A nanobody against the NUDIX protein YjhB

The nanobody covers a patch of YjhB, a NUDIX-family ADP-ribose pyrophosphatase from Bacillales, made up of one face of a helix, the stretch of chain that follows it and a neighboring loop. The surface is rich in charged side chains, with a few hydrophobic ones among them.

Target sequence: MNYIRHLRSMVGHEKVLMVVAGALVFNEKNQLLLQLRTDSESWGVPGGFMELDESVQDTARREVFEETGLILKEMELFGIYSGPQKHKVFGNGDQAAVVEICFSCQSYEGELVNENEESLSNRFFDLDDLPDYIFQDHQQVIDDVKNQRETPVVG

Starting nanobody: QVQLAESGGGLVQAGGSLRLSCAASGRTDNIFLMGWFRQAPGKERDFVAGILLKDDNTYYADSVKGRFTITRDNYKNTLYLQMDSLKPEDTAVYYCKGYLGGGSPTEFEDVWGQGTLVTVSS

Predicted complex (target, then binder):
Amino acid sequence: MNYIRHLRSMVGHEKVLMVVAGALVFNEKNQLLLQLRTDSESWGVPGGFMELDESVQDTARREVFEETGLILKEMELFGIYSGPQKHKVFGNGDQAAVVEICFSCQSYEGELVNENEESLSNRFFDLDDLPDYIFQDHQQVIDDVKNQRETPVVG
Amino acid sequence: QVQLAESGGGLVQAGGSLRLSCAASGRTDNIFLMGWFRQAPGKERDFVAGILLKDDNTYYADSVKGRFTITRDNYKNTLYLQMDSLKPEDTAVYYCKGYLGGGSPTEFEDVWGQGTLVTVSS
Repeated sequence: MNYIRHLRSMVGHEKVLMVVAGALVFNEKNQLLLQLRTDSESWGVPGGFMELDESVQDTARREVFEETGLILKEMELFGIYSGPQKHKVFGNGDQAAVVEICFSCQSYEGELVNENEESLSNRFFDLDDLPDYIFQDHQQVIDDVKNQRETPVVG
Repeated sequence: QVQLAESGGGLVQAGGSLRLSCAASGRTDNIFLMGWFRQAPGKERDFVAGILLKDDNTYYADSVKGRFTITRDNYKNTLYLQMDSLKPEDTAVYYCKGYLGGGSPTEFEDVWGQGTLVTVSS
């Protein structure tokens, strides 16, 4: 049973605390992996919600694999992002106050899935030539990457 | 401790099929992802296919998509690779690999099998 579905069956659309984990994945050319989101037609960092009894690092590895086909190896903590700006209202009216754990990773296996029937696209971008439409929730972490903030970031 | 043992390799004509098996034993409860890799003579190990143990979601290298199928039998604790429409380019030593969760982010842990040779003759 998916924890998030179970929680929603008990609380409906009420605002709840949720943990999200994901990763800034860099290839050999130091290009950043971004994922085109169908809901906003904007590019974001791959990741997703933590499940019960799952560590944040296992969450990040699982979600990146599910979304991109890449198997992340060694990772470092890049930052933790929280606060009132991390409020989310989903298309179905569900509400969350999100704590986001972001790792960085330069070592991976597998092959990138860049053809998704659900209109998702996964691509590596030069940091100097990022796409125009960045997913709002990931603007801060991407800015921190570009500005070379000292890690781990507490944002 | 986790041990992986591959079997099912051999010699087959182009266009033929083989099924590889990988038996997992020991402390397998931490494995969250399993996969197949292959190493052709003089080349590095290349990803072939992977399966997420939580929900059996699967991923394939482009070179094998549509021809190979990764599956598992959790009753036997065994991973399979069904290889159809084999080509001479598929000739390699095939390795089973398990990925262990629960460690720190910087301490990535995996386990390899010993490998099984697949030879595809033209």

Residues are numbered sequentially along each chain, without an antibody numbering scheme. All structures and outcomes here are computed rather than measured, with the effect of each change inferred from a prediction of the complex.

At the start, the nanobody's CDR1 and CDR2 meet the target helix around Arg61, Arg62, Phe65 and Glu66. CDR3 runs from target Gln57 and Asp58 across Ile71 to Met75, and framework residues face the target loop from Glu109 to Glu111. Every substitution is in the nanobody. Each variant is built on, and compared with, the best design so far, called the template.

1. The variant p.Phe108Leu changes a CDR3 residue that lies against target Leu72, Lys73 and Glu74. It is predicted to improve binding and becomes the template. Leu108 rests against target Arg61 and Lys73, and nanobody Asp110 gains a salt bridge to that lysine. The smaller side chain may make room for this pairing, apparently outweighing a lost backbone hydrogen bond from nanobody Thr106 to target Met75 and the new closeness of nanobody Lys97 to target Lys73.

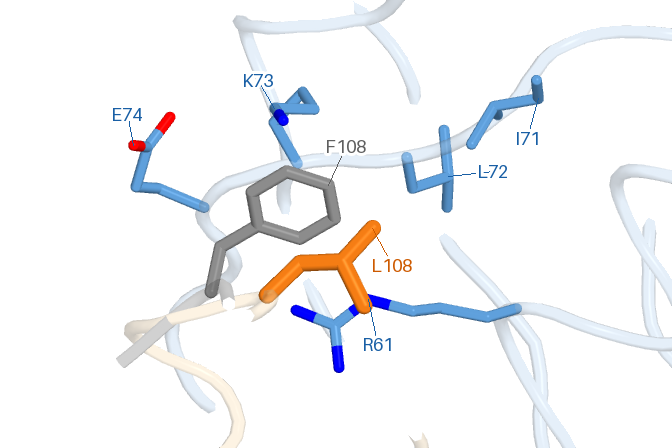
The p.Phe108Leu site, with the old side chain in gray, the new one in orange, and target Arg61 and Ile71 to Glu74 in blue. In every panel, a dashed line is a polar contact in that particular model; the text counts only contacts that most of the models share.

2. In CDR2, p.Leu52His replaces a leucine nestled against Arg62, Phe65 and Glu66 of the target helix. The modelled interface deteriorates sharply. The nanobody can no longer be placed reliably, so there are no new contacts to read. A rigid, polar ring probably fits poorly on a surface formed by a phenyl ring and the aliphatic stems of charged residues.

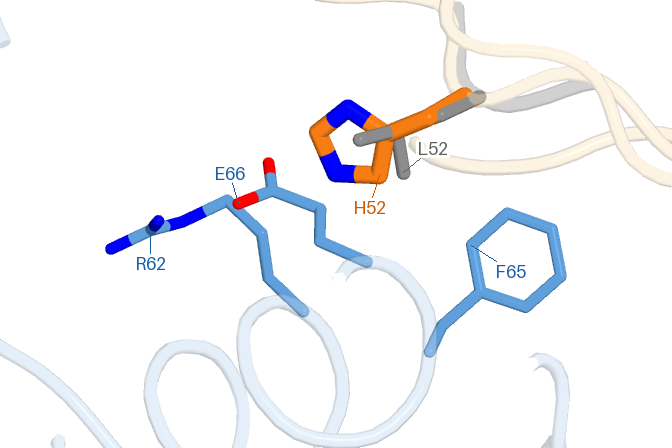
The p.Leu52His site with target Arg62, Phe65 and Glu66.

3. This variant combines p.Phe32Arg, p.Leu52Val, p.Asp55Val and p.Tyr59Leu. Phe32 in CDR1 touches target Arg61, Leu52 sits on the helix, and Asp55 lies near the equally negative target Glu66. Tyr59 covers target Phe65, Glu66, Gly69 and Val113 and hydrogen-bonds to the Glu66 backbone. The set is computed to be strongly unfavorable. Arg32 forms a salt bridge with target Asp58, Val52 keeps the leucine's partners and Val55 grazes Glu66, but Leu59 loses the hydrogen bond and the reach to Gly69 and Val113. That loss is a plausible cause, though no substitution is isolated.

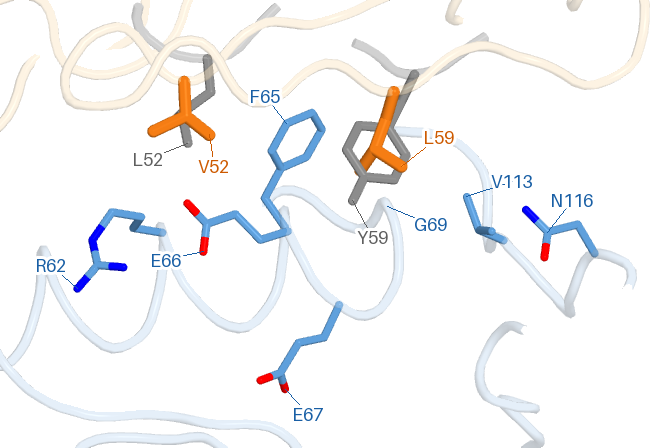
The p.Tyr59Leu and p.Leu52Val sites with target Arg62, Phe65, Glu66, Gly69 and Val113.

4. Thr106 in CDR3, which only brushes target Glu74 and Met75, is changed by p.Thr106Asn. Predicted binding is essentially unchanged, and the template stays. Asn106 makes a backbone-to-backbone hydrogen bond with target Met75, which seems to add little here.

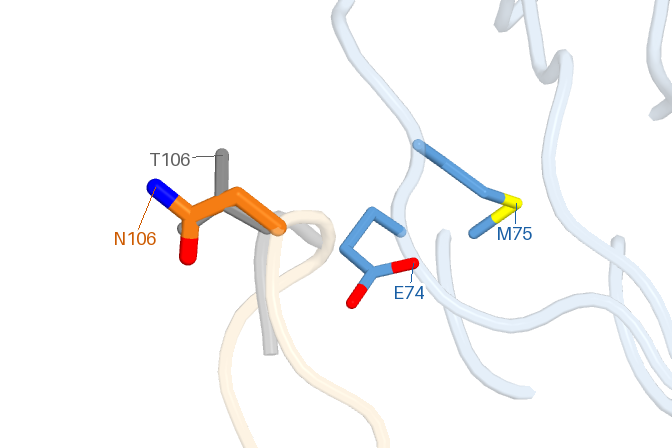
The p.Thr106Asn site with target Glu74 and Met75.

5. The substitution p.Gly102Ala adds a methyl group to a CDR3 residue whose backbone hydrogen-bonds to target Asp58. It is predicted to destabilize the complex severely. Ala102 holds no consistent contact, and nanobody Pro105 loses its hydrogen bonds to target Arg61 and Met75, although Thr106 gains one to Met75. Effects several residues away suggest that the loop's shape depends on glycine, which can adopt backbone angles that other residues resist.

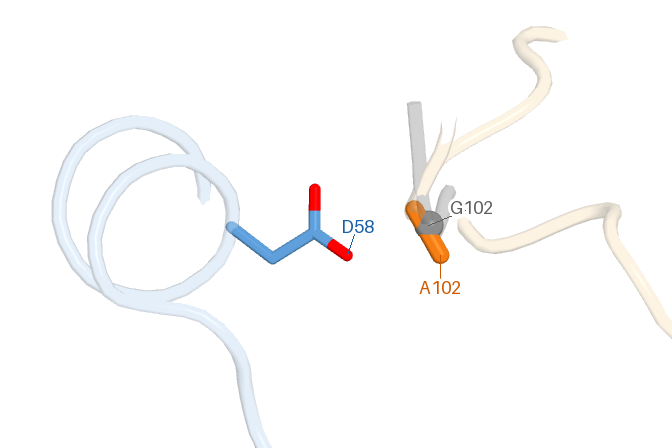
The p.Gly102Ala site with target Asp58.

6. Next door, p.Gly103Ser alters a glycine whose backbone hydrogen-bonds to target Gln57. This is predicted to impair binding. Ser103 keeps the bond, so the contacts do not explain the result; a side chain may strain the turn.

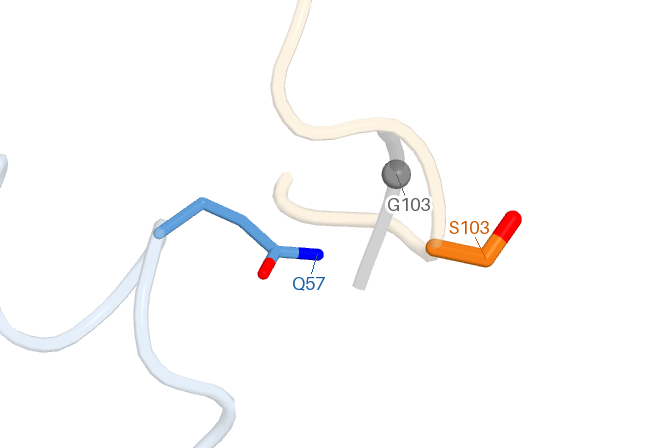
The p.Gly103Ser site with target Gln57.

7. With p.Gly102Glu, an acidic side chain goes onto the glycine bonded to target Asp58. The change is computed to be highly unfavorable. Glu102 hardly reaches Asp58, and nanobody Pro105 loses contacts with target Gln57, Arg61 and Met75. Charge repulsion may contribute, but neutral alanine is also costly, so losing glycine is the likelier common cause.

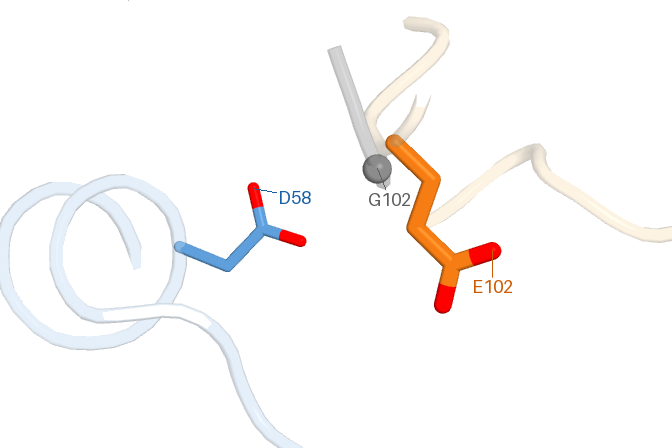
The p.Gly102Glu site with target Asp58.

8. The variant p.Gly101Asn changes a CDR3 glycine in marginal contact with target Asp58. The modelled interface is about as good as before, and the template is retained. Asn101 lies against Asp58 without evident benefit. Unlike the glycines that follow it, this position appears to have room for a side chain.

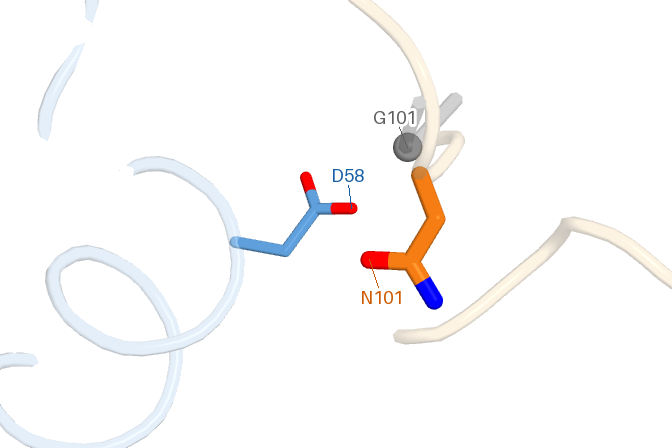
The p.Gly101Asn site with target Asp58.

9. In CDR2, p.Asn57Val replaces an asparagine that skims target Glu66. The modelled interface improves, and the substitution is carried forward. Val57 sits against Glu66, probably covering the nonpolar part of its side chain and extending the patch formed by nanobody Leu52 and Tyr59.

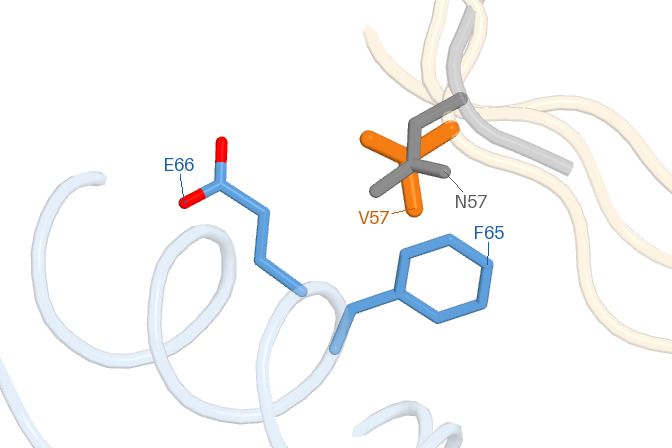
The p.Asn57Val site with target Phe65 and Glu66.

10. Here p.Leu52Glu, p.Val57Ala, p.Tyr99Trp and p.Gly102Arg come together. Leu52 and Val57 lie on the target helix, Tyr99 touches target Ile71 and hydrogen-bonds to Glu109, and Gly102 bonds to target Asp58. The combination is predicted to impair binding greatly, and no dependable binding arrangement emerges. Positions 52 and 102 have each proved sensitive alone, so either could account for this; the other substitutions cannot be judged.

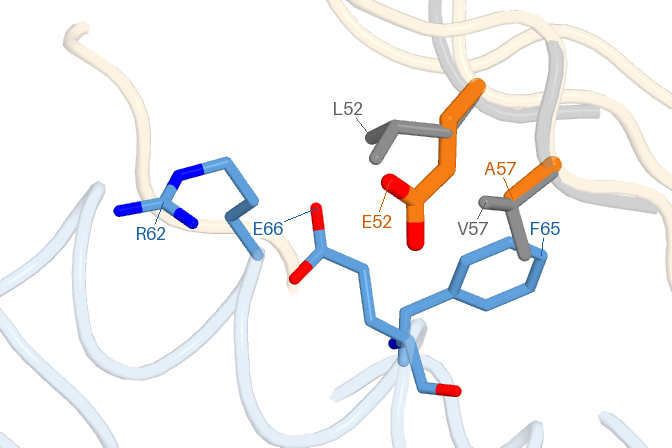
The p.Leu52Glu and p.Val57Ala sites, overlaid on the template's pose, with target Arg62, Phe65 and Glu66.

11. The substitution p.Gly101Arg puts a positive charge where the glycine just reaches target Asp58. It is computed to be neutral and is not adopted. Arg101 remains in only glancing contact with Asp58. An opposite charge nearby does not guarantee a salt bridge, perhaps because a long, exposed side chain has many alternative positions.

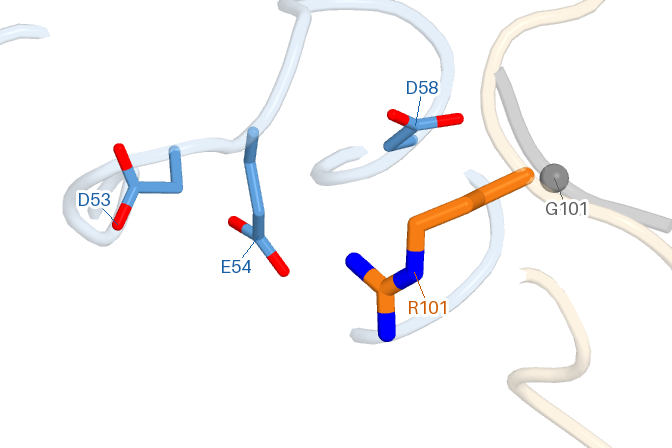
The p.Gly101Arg site with target Asp53, Glu54 and Asp58.

12. This variant carries p.Val57Ser, p.Gly103Tyr, p.Thr106Ser and p.Leu108Phe. Val57 contacts target Glu66, Gly103 bonds to target Gln57, Thr106 brushes target Glu74 and Met75, and Leu108 meets target Arg61 and Lys73. The modelled interface deteriorates markedly. Tyr103 keeps its backbone bond and Ser106 gains one to Met75, but Ser57 leaves Glu66, Phe108 leaves Arg61, and the salt bridge from nanobody Asp110 to target Lys73 disappears. Giving up both earlier gains and a sensitive glycine probably adds up, in unknown shares.

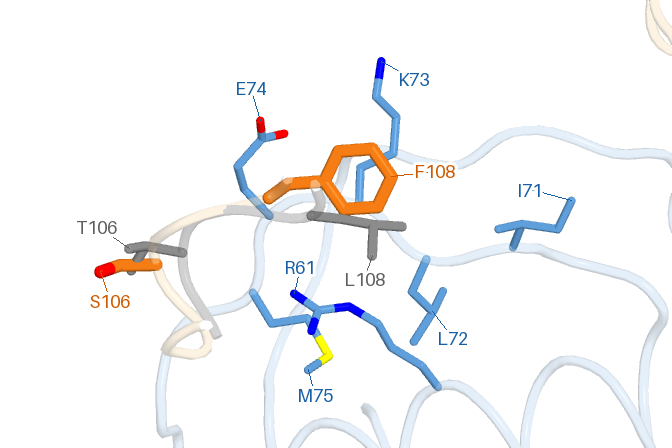
The p.Leu108Phe and p.Thr106Ser sites with target Arg61 and Ile71 to Met75.

13. In CDR3, p.Glu107Ile removes an acid that makes scant contact with target Arg61. The complex is predicted to be about as stable as the template, which stays. Ile107 only skirts target Arg61, Lys73 and Glu74. Nanobody Leu108 gains a backbone bond to Lys73 while Pro105 loses its packing with target Met75, and these small shifts may cancel.

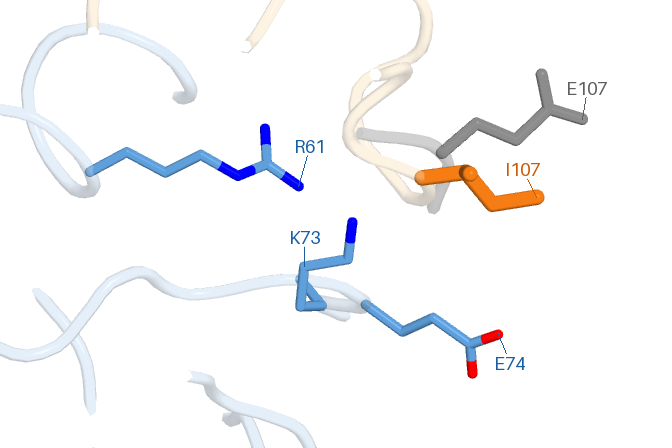
The p.Glu107Ile site with target Arg61, Lys73 and Glu74.

14. The substitutions are p.Phe32Tyr, p.Leu33Phe, p.Tyr99Phe and p.Thr106Asp. Phe32 touches target Arg61, Leu33 covers target Phe65 and Ile71, Tyr99 meets target Ile71 and Glu109, and Thr106 is peripheral. Together they are predicted to destabilize the complex. Tyr32 hydrogen-bonds to target Asp58, Phe33 adds contact with Arg61, and Asp106 bonds to target Gln57, Arg61 and Met75. However, Phe99 cannot hydrogen-bond to Glu109, nanobody Leu52 slips off target Glu66, and Gly102 and Gly103 lose their backbone bonds. Bulkier CDR1 residues may displace the other loops, but the cause is unresolved.

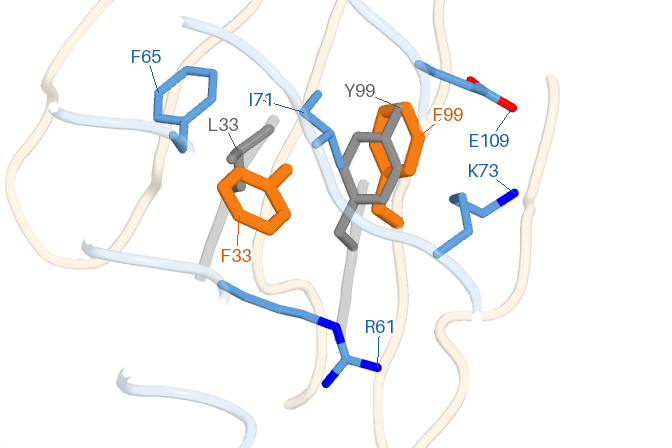
The p.Tyr99Phe and p.Leu33Phe sites with target Arg61, Phe65, Ile71, Lys73 and Glu109.

15. This variant joins p.Phe32Trp, p.Leu52Lys, p.Gly101His and p.Ser104Tyr. Phe32 and Leu52 rest on the target helix, while Gly101 grazes target Asp58 and Ser104 grazes target Gln57 and Arg61. The result is computed to be very unfavorable, with the nanobody's placement left uncertain. Lys52 is a suspect, since it brings charge to a hydrophobic contact beside target Arg62, but the added rings could also crowd the interface.

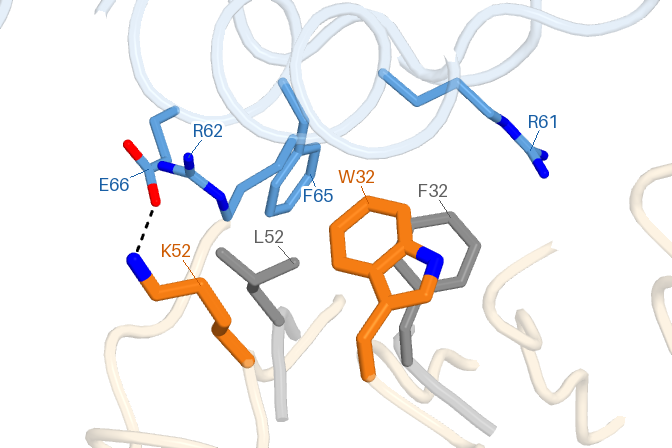
The p.Leu52Lys and p.Phe32Trp sites with target Arg61, Arg62, Phe65 and Glu66.

16. The substitution p.Thr106Asn returns, now on the template containing Val57, where Thr106 still lightly touches target Glu74 and Met75. Again the modelled interface holds level, and the template is kept. The backbone bond to Met75 reappears, and as before seems to be worth little by itself.

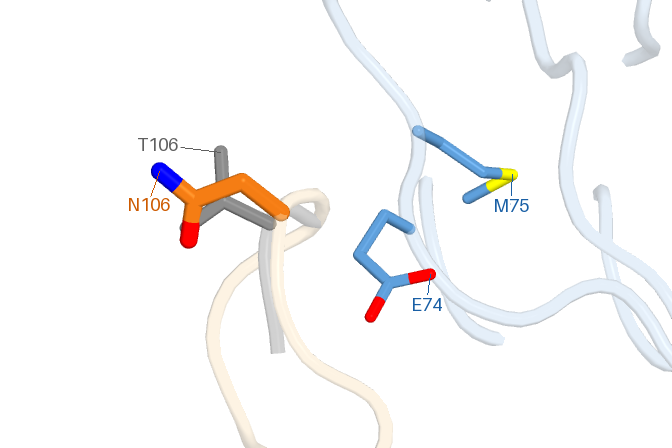
The p.Thr106Asn site beside target Glu74 and Met75.

17. Here p.Asp55Asn and p.Thr58Ala in CDR2 accompany p.Gly101Arg and p.Thr106Asn in CDR3. Asp55 lies near the like charge of target Glu66, Thr58 has no persistent contact, Gly101 grazes target Asp58, and Thr106 brushes target Glu74 and Met75. The set is predicted to stabilize the complex and becomes the template. Asn55 hydrogen-bonds to Glu66, while Ala58 stays clear of the target. Arg101 now forms a salt bridge with Asp58, and Asn106 bonds to target Gln57, Arg61 and Met75, although Gly102 and Gly103 lose their backbone bonds. Exchanging repulsion for a hydrogen bond at position 55 is an attractive explanation, but it is not isolated, and the CDR3 substitutions, each neutral alone, may cooperate.

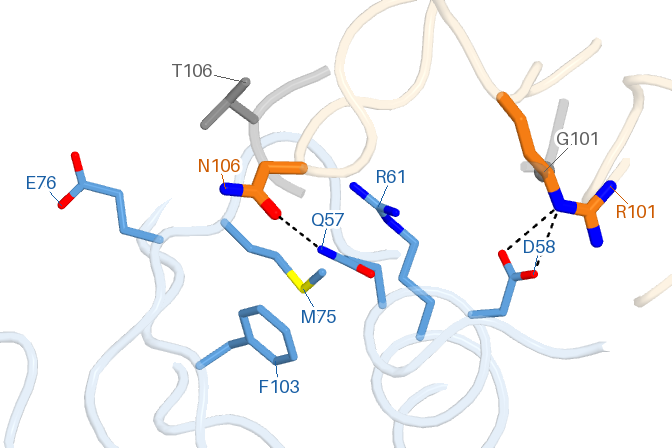
The p.Thr106Asn and p.Gly101Arg sites with target Gln57, Asp58, Arg61 and Met75.

18. The substitution p.Asn106Gln lengthens the residue bonded to target Gln57, Arg61 and Met75. Predicted binding scarcely changes, and the template stands. Gln106 gives up those bonds and merely skims target Glu74, Met75 and Glu76, while nanobody Gly102 regains its bond to target Asp58. The loop seems to have alternative arrangements of similar worth, so the Asn106 bonds are probably dispensable.

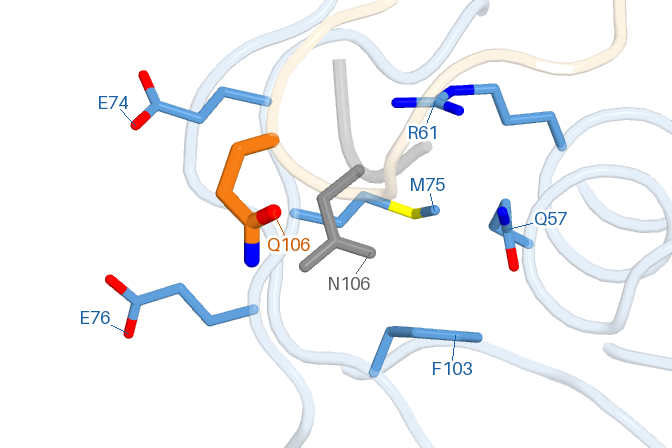
The p.Asn106Gln site with target Gln57, Arg61 and Glu74 to Glu76.

The best design overall is variant 17, which differs from the start by p.Asp55Asn, p.Asn57Val, p.Thr58Ala, p.Gly101Arg, p.Thr106Asn and p.Phe108Leu. It is predicted to bind far better than the starting nanobody, and its interface is modelled with confidence.

Final nanobody: QVQLAESGGGLVQAGGSLRLSCAASGRTDNIFLMGWFRQAPGKERDFVAGILLKNDVAYYADSVKGRFTITRDNYKNTLYLQMDSLKPEDTAVYYCKGYLRGGSPNELEDVWGQGTLVTVSS

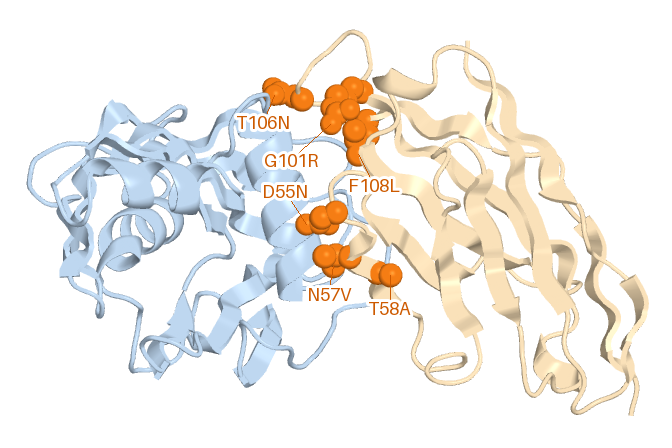
The whole final complex, with the target in pale blue, the nanobody in pale orange and side chains that differ from the start as orange spheres.

The predictions favor a binder that covers the target helix from Arg61 to Glu66 with well-fitted hydrophobic side chains. Nanobody Leu52 appears central, and valine outperforms asparagine at position 57. Phe32, Leu33, Tyr59 and Tyr99 complete the packing, with the tyrosines also hydrogen-bonding to target Glu66 and Glu109, respectively. These residues are altered only in combinations, so their individual importance is less certain.

In CDR3, the predictions favor glycine at positions 102 and 103, probably for loop shape, and leucine over phenylalanine at 108, accompanied by the salt bridge from nanobody Asp110 to target Lys73. Neutral Asn55 facing target Glu66 and positive Arg101 facing target Asp58 suit the surface, but are favored only as part of a set. Positions 101, 106 and 107 tolerate the single substitutions tried. The changes to avoid, by these predictions, are polar or charged residues at position 52, side chains at 102 or 103, and trading established packing for new polar contacts.